# Nanobody edits against a DUF1844 domain-containing protein

The target, a DUF1844 domain-containing protein from the Bacteroidota/Chlorobiota group: MEHNTNEILFLQLVMQNQQIAIMSMGKLKHPVTDKIERNLELAKISIDTLDMLKVKTKGNLSEYEEKFLDEVIRELKLNYVEEVNKDQGKGEKEMGEKENNEEKKEEK

The starting nanobody (VHH): QLQLVESGGGLVQAGGSLRLSCTASGSPGFMGWFRQGPGKEREFVAVINVFSGSTYYVDSVKGRFTISRDNAKNTLYLQMNSLKSEDTAVYYCAALPGYPFTPMYWGKGTRVTVSS

The two are predicted to dock like this:
Amino acid sequence: MEHNTNEILFLQLVMQNQQIAIMSMGKLKHPVTDKIERNLELAKISIDTLDMLKVKTKGNLSEYEEKFLDEVIRELKLNYVEEVNKDQGKGEKEMGEKENNEEKKEEK
Amino acid sequence: QLQLVESGGGLVQAGGSLRLSCTASGSPGFMGWFRQGPGKEREFVAVINVFSGSTYYVDSVKGRFTISRDNAKNTLYLQMNSLKSEDTAVYYCAALPGYPFTPMYWGKGTRVTVSS
Repeated sequence: MEHNTNEILFLQLVMQNQQIAIMSMGKLKHPVTDKIERNLELAKISIDTLDMLKVKTKGNLSEYEEKFLDEVIRELKLNYVEEVNKDQGKGEKEMGEKENNEEKKEEK
Repeated sequence: QLQLVESGGGLVQAGGSLRLSCTASGSPGFMGWFRQGPGKEREFVAVINVFSGSTYYVDSVKGRFTISRDNAKNTLYLQMNSLKSEDTAVYYCAALPGYPFTPMYWGKGTRVTVSS
């Protein structure tokens, strides 16, 4: 009972932070406003929250909980760096088109 | 409010296959399967990130179960192959909506019984 409840809550917390980060990187419409709303500061906060969870839960996660958290963090950090670089490129080259972002790195 | 309707459970012989389905009434961000065996606690089976398509499985089902989703039908599937008696359980569809600060939603479950 307690083990399943904690595991379910942990997975939910990780997924919720991932969703916030993905929306904040402009990769998902906000379900209430139905708009793409980009806010890289919020994305970073969400990613930092997941890093904090990794530190605070060290030694207390099952193998698959740890794999799940690590993979989510890795994927989000890669996407975040890419989004930061896109902003630097746009500042340099003016407003380019949005590029190929919607189709890349989604695959497994 | 997100509603989930599971189907596809039943009685199957060991070594057989079943395909579970779960239809969602909203736009979930994650969908997955959990199960509760006789006298056991509910446990994680598989989850898919609806946005990235990434999938995750508990070790005991890797290579035998495949989670997938049809976005056009808003339907989650679990293909269960090489079934074992240990897979006997009530299988629950679960979903987390695509917006923050919401609870995880659960279906009512569909029973899978694997006999020798």

The site is mostly helical. One stretch of the target presents Ile8, Leu11, Met15 and Ile20 among glutamines 12, 16, 18 and 19. A loop carries Leu28 and Pro31, and another helical stretch presents Tyr64, Phe68, Glu71 and Glu75.

All structures and outcomes here are computed, not measured, and each effect comes from comparing predicted interfaces. Each step edits the baseline, the best design so far. Numbering is sequential along each chain and follows no antibody scheme.

## Step 1: serine 52 to tyrosine, tyrosine 56 to methionine, proline 100 to isoleucine

Bearing these edits, the binder is predicted to bind about as strongly as the baseline. Tyr52, in the CDR2 loop, reaches target Ile22 and Asn79. Nearby Met56 keeps the old contacts with target Phe68 and Glu71 and adds Lys67, while Ile100 in CDR3 lies against target Ile20, as proline does. The extra contact brings no net gain, and the edits are dropped.

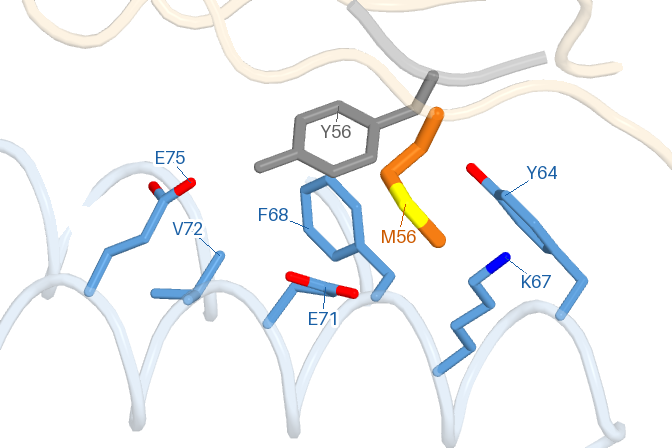
Tyrosine 56 to methionine, with the old side chain gray, the new one orange, and target residues including Lys67, Phe68 and Glu71 blue. Here and below, any dashes link polar atoms that lie close in one sampled model; some don't hold up in repeat predictions, and the text doesn't count them.

## Step 2: leucine 96 to histidine

With leucine 96 to histidine, predicted binding weakens. This CDR3 leucine nestles among target Gln12, Met15, Gln16 and Gln19, whereas the variant cannot be placed reliably. A polar ring may fit poorly against the methionine. Leucine stays.

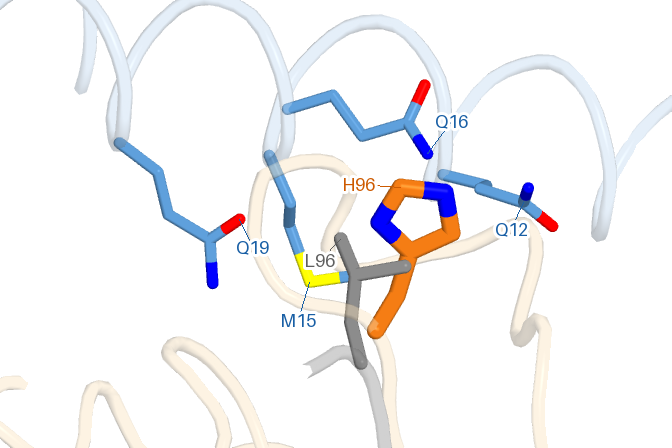
Leucine 96 to histidine, overlaid on the baseline pose beside target Gln12, Met15, Gln16 and Gln19.

## Step 3: proline 97 to alanine, glycine 98 to alanine, proline 103 to tyrosine, methionine 104 to phenylalanine

This CDR3 variant's affinity is estimated to be close to the baseline's. Both alanines hydrogen-bond to target Gln19 through the backbone, as Pro97 already does. Tyr103 leans on target Gln12, and Phe104 extends methionine's reach from target Gln12 to Ile8 and Met15. The contacts do not explain the lack of gain, and nothing is kept.

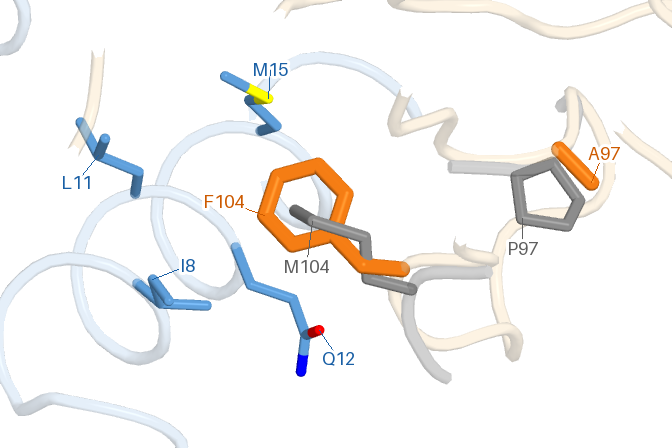
Methionine 104 to phenylalanine and proline 97 to alanine, with target Ile8, Leu11, Gln12 and Met15.

## Step 4: serine 52 to asparagine, tyrosine 99 to leucine, methionine 104 to arginine

The modelled interface after these edits is plausibly less stable, so the baseline stands. Beforehand, Tyr99 rests on target Pro31 and Met104 on target Gln12. Afterwards no dependable pose emerges, and no single edit can be blamed.

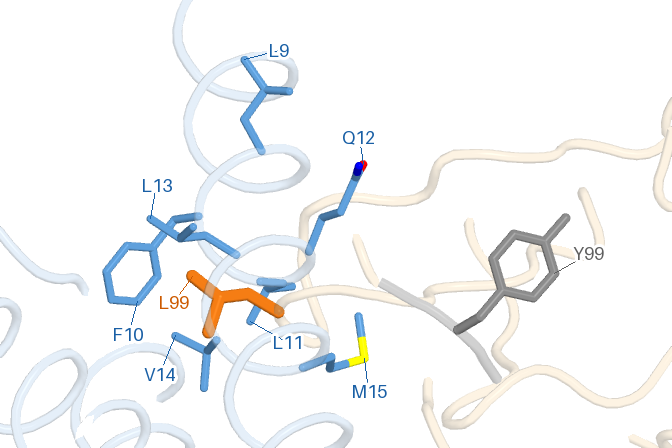
Tyrosine 99 to leucine, overlaid on the baseline pose, with target Leu9 through Met15.

## Step 5: glycine 53 to arginine, glycine 98 to tyrosine

This pair is expected to leave the strength of the complex about unchanged. Position 53 finds no lasting partner either way. Tyr98 turns glycine's glancing contacts into a backbone hydrogen bond to target Gln19 and packing against Leu28 and Pro31. Binder Leu96 loses target Gln19, perhaps offsetting this. Neither edit is kept.

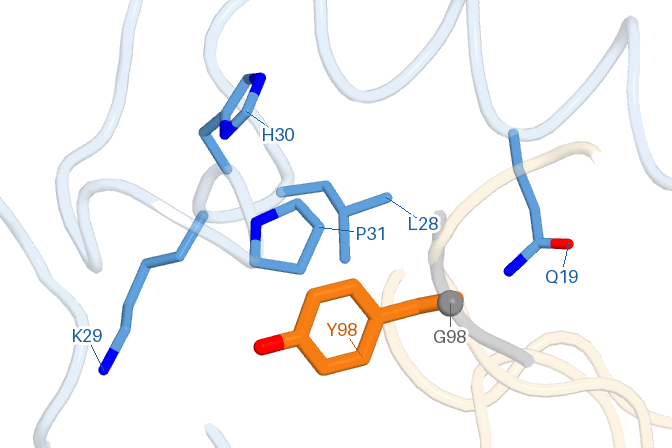
Glycine 98 to tyrosine, with target Gln19 and Leu28 through Pro31.

## Step 6: tyrosine 99 to serine

Bearing tyrosine 99 to serine, the binder is predicted to bind less strongly. The ring that covers target Pro31 is gone, and the pose becomes uncertain. Aromatic rings stack well on proline, which serine probably cannot compensate for. Tyrosine stays.

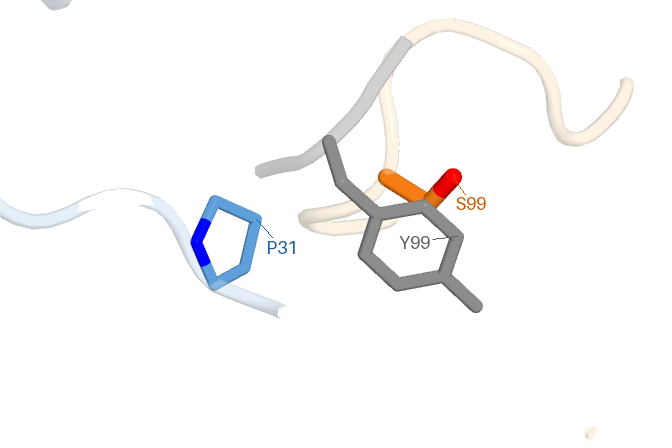
Tyrosine 99 to serine, with target Pro31.

## Step 7: phenylalanine 30 to threonine, leucine 96 to tyrosine, proline 100 to tyrosine

With these edits, computed binding weakens, and they are discarded. In the baseline, Phe30 of CDR1 and Leu96 both touch target Met15 and Gln19, while Pro100 meets target Ile20. The variant has no convincing placement, possibly because two partners of Met15 change together.

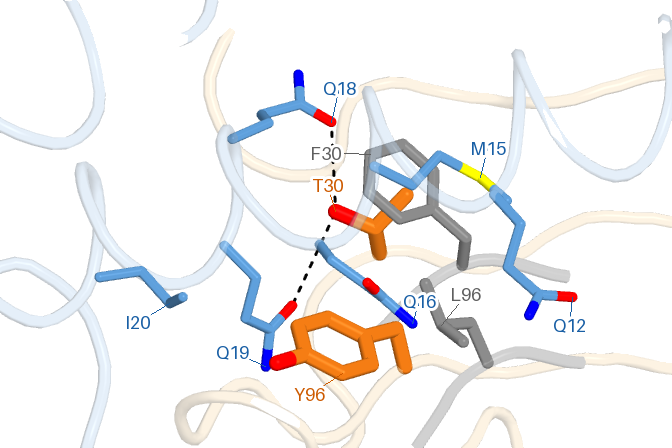
Leucine 96 to tyrosine and phenylalanine 30 to threonine, with target residues including Met15, Gln18 and Gln19.

## Step 8: serine 52 to aspartate

The aspartate variant's affinity is estimated to be lower than the baseline's. Ser52 only grazes target Glu75, but a negative charge there could repel that glutamate. The variant's pose is too uncertain to confirm this, and the edit is dropped.

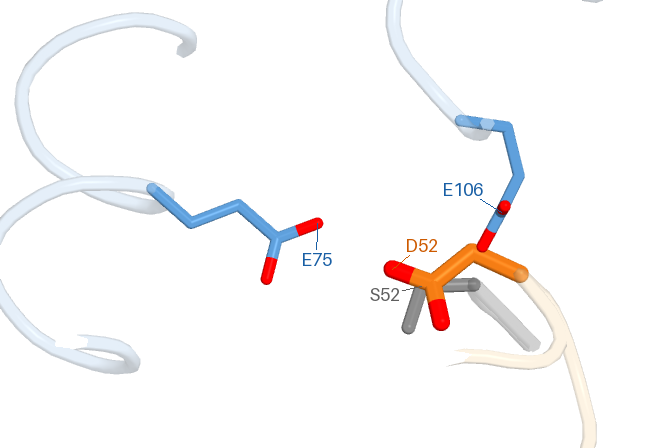
Serine 52 to aspartate, overlaid on the baseline pose, with target Glu75 and Glu106.

## Step 9: tyrosine 56 to alanine, leucine 96 to serine

The predicted interface after this pair is plausibly less stable. Tyr56 lies on target Phe68 and Glu71, and Leu96 on target Met15 and its neighbouring glutamines. Shortening both probably removes support on both helical stretches, although no trustworthy pose shows it. The baseline stands.

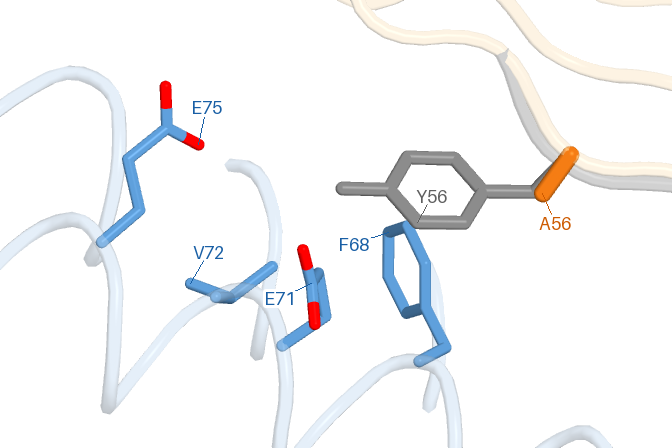
Tyrosine 56 to alanine, overlaid on the baseline pose, with target Phe68, Glu71, Val72 and Glu75.

## Step 10: proline 28 to valine, serine 52 to leucine

These edits are expected to strengthen the complex, and both enter the baseline. Where serine merely brushes target Glu75, Leu52 packs against it and Ile22. Binder Pro100 gains target Met23, while binder Leu96 loses target Gln16 and Gln19. Binder position 28 has no steady contact before or after, so leucine's nonpolar bulk is the likelier cause, though it is not tested alone.

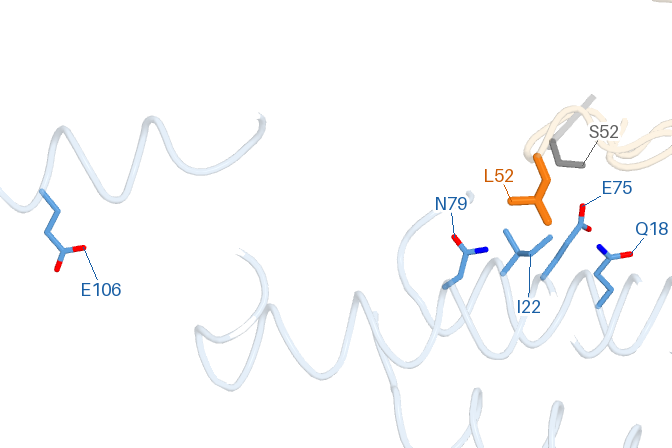
Serine 52 to leucine, with target residues including Ile22, Glu75 and Asn79.

## Step 11: leucine 96 to methionine

Bearing leucine 96 to methionine, the binder is predicted to bind far less strongly. Leu96 sits against target Met15, but the variant finds no reliable pose. The contacts do not explain so large a loss from so mild an edit, which is dropped.

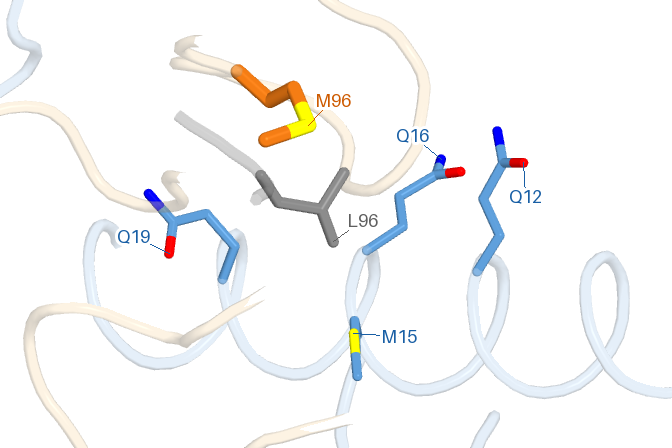
Leucine 96 to methionine, with target Gln12, Met15, Gln16 and Gln19.

## Step 12: phenylalanine 51 to isoleucine, leucine 96 to methionine, phenylalanine 101 to proline, methionine 104 to phenylalanine

With these edits, predicted binding improves, and all four carry forward. Ile51 trades target Leu28 for Ile22 and Lys27, and Met96 touches target Gln16 as well as Met15. Pro101 keeps target Ile20 and adds packing and a backbone hydrogen bond with Gln16. Phe104 spreads over target Ile8, Gln12 and Met15, its backbone bonding to Gln12. Binder Tyr99 also gains target Met23 and His30, while binder Pro100 loses Ile20 and Met23.

Met96 is costly alone, and Phe104 belongs to a neutral set in step 3, so their value appears to depend on their neighbours.

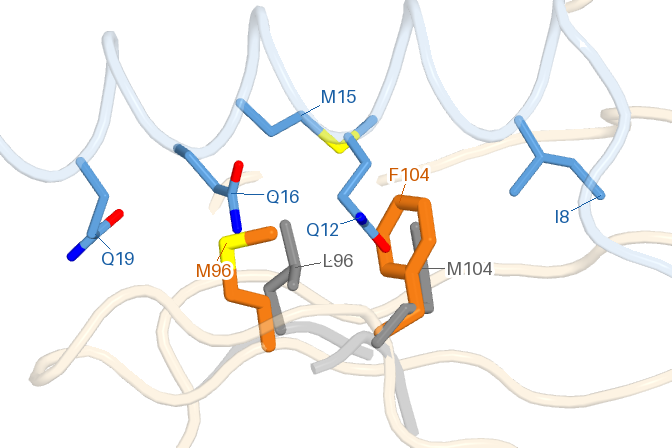
Methionine 104 to phenylalanine and leucine 96 to methionine, with target Ile8, Gln12, Met15, Gln16 and Gln19.

## Step 13: leucine 52 to threonine, proline 101 to phenylalanine

This variant's affinity is estimated to be far below the baseline's. The shorter Thr52 loses target Glu75 and hardly reaches Ile22. Phe101 holds target Ile20 but gives up Gln16, and binder Tyr99 leaves target Met23 and His30. Either edit could be responsible, and neither is kept.

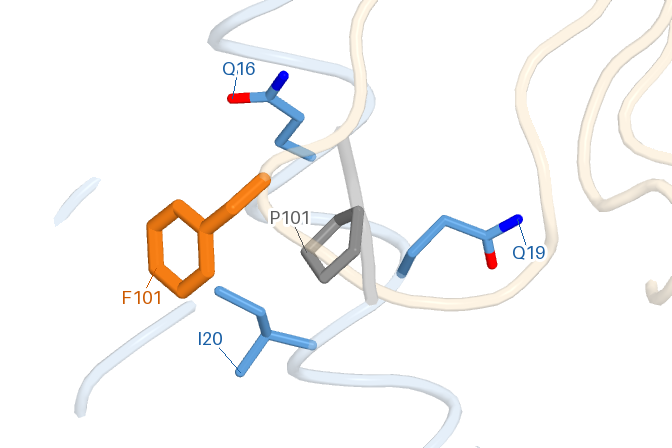
Proline 101 to phenylalanine, with target Gln16, Gln19 and Ile20.

## Step 14: phenylalanine 30 to asparagine

The modelled interface after phenylalanine 30 to asparagine is plausibly more stable, and the edit is kept. The ring simply packs against target Met15, Gln18 and Gln19. Asn30 retains the methionine contact and hydrogen-bonds to both glutamines, suggesting that a small amide better matches this polar patch.

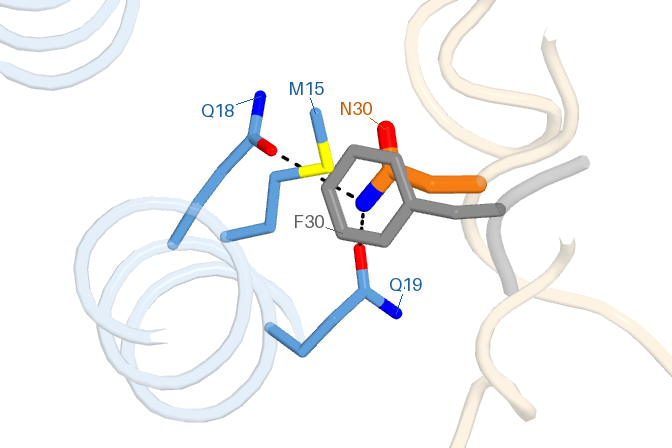
Phenylalanine 30 to asparagine, with target Met15, Gln18 and Gln19.

## Step 15: valine 50 to tryptophan, tyrosine 56 to arginine, glycine 98 to alanine

Together these edits are expected to strengthen the complex, and all join the baseline. Tyr56 by now rests only on target Phe68. Arg56 lies along target Phe68, Glu71 and Val72, bonds to the Glu71 backbone and forms salt bridges with Glu71 and Glu75. Ala98 keeps the backbone bond to target Gln19 and adds Leu28, while position 50 still has no steady contact. Charge pairing is a likely contributor, but no variant isolates it.

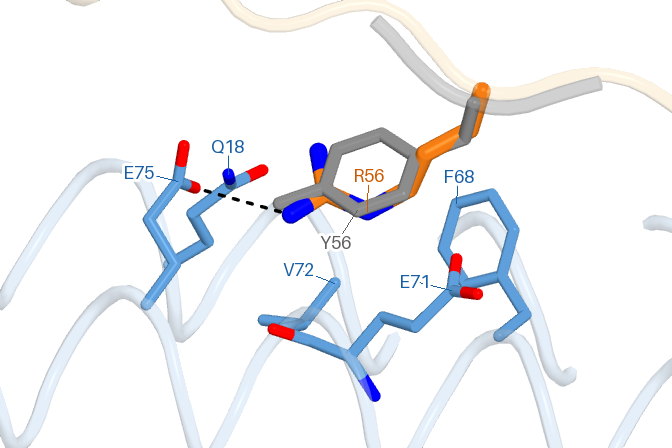
Tyrosine 56 to arginine, with target Gln18, Phe68, Glu71, Val72 and Glu75.

## Step 16: asparagine 30 to glutamine, valine 47 to tyrosine, serine 54 to proline, phenylalanine 104 to tyrosine

Bearing these edits, the binder is predicted to bind far less strongly, so none is kept. Gln30 and Tyr47 add hydrogen bonds around target Met15, Gln18 and Gln19, and Tyr104 matches the old contacts. Pro54, however, lacks the hydroxyl with which serine can bond to target Glu75. Binder Phe44, Leu52 and Arg56 also lose target Phe68, Glu75 and Val72, respectively. These losses may outweigh the new bonds.

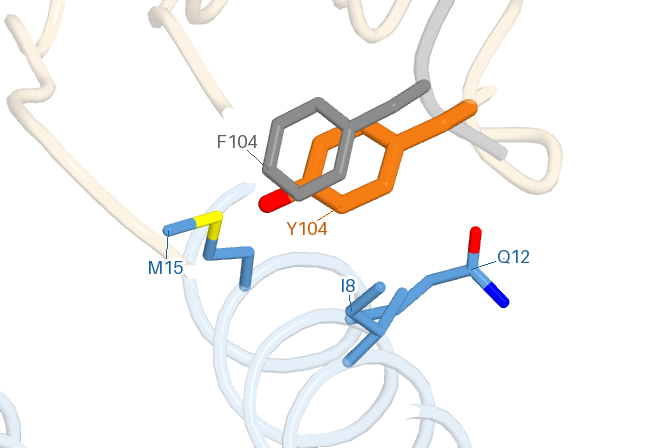
Phenylalanine 104 to tyrosine, with target Ile8, Gln12 and Met15.

## Step 17: glycine 29 to arginine, isoleucine 51 to valine, arginine 56 to tyrosine, phenylalanine 104 to isoleucine

With these edits, computed binding weakens sharply, and the baseline stands. They remove the charge paired with target Glu71 and Glu75, shrink the side chains on target Ile22 and Met15, and add bulk near target Gln19. Without a credible pose, their effects cannot be separated.

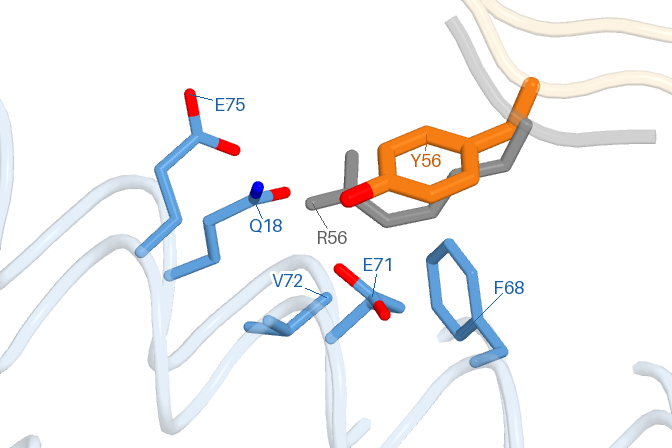
Arginine 56 to tyrosine, with target Gln18, Phe68, Glu71, Val72 and Glu75.

## The resulting design

The best design, from step 15: QLQLVESGGGLVQAGGSLRLSCTASGSVGNMGWFRQGPGKEREFVAVINWILGSTRYVDSVKGRFTISRDNAKNTLYLQMNSLKSEDTAVYYCAAMPAYPPTPFYWGKGTRVTVSS

It differs from the start by Val28, Asn30, Trp50, Ile51, Leu52, Arg56, Met96, Ala98, Pro101 and Phe104. Its interface is modelled with confidence, and its predicted binding is far better than the starting design's.

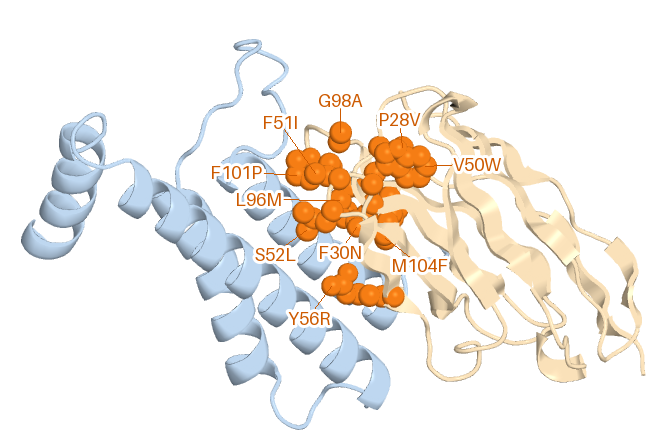
The whole final complex, with the target pale blue, the binder pale orange and side chains that differ from the start as orange spheres.

## What this target wants from a binder

Along the target's glutamine-rich stretch, the predictions favor packing combined with hydrogen bonds: a small amide at binder position 30, Met96 and aromatic Phe104 against target Met15, and backbone bonds from binder positions 98, 101 and 104. They also favor aliphatic side chains at binder 51 and 52 against target Ile22, a ring at 99 on target Pro31, and arginine at 56 with serine at 54 facing the acidic patch of target Glu71 and Glu75. The binder's unedited Phe34, Phe44, Val58 and Trp106 cover target Ile8, Leu11, Tyr64 and Phe68.

The predictions disfavor aspartate at binder 52, serine at 99, and the lone edits tried at 96, where methionine succeeds only alongside other edits. Threonine at 52, proline at 54 and the loss of Arg56 or Pro101 also warrant caution, though each is tested only in combination.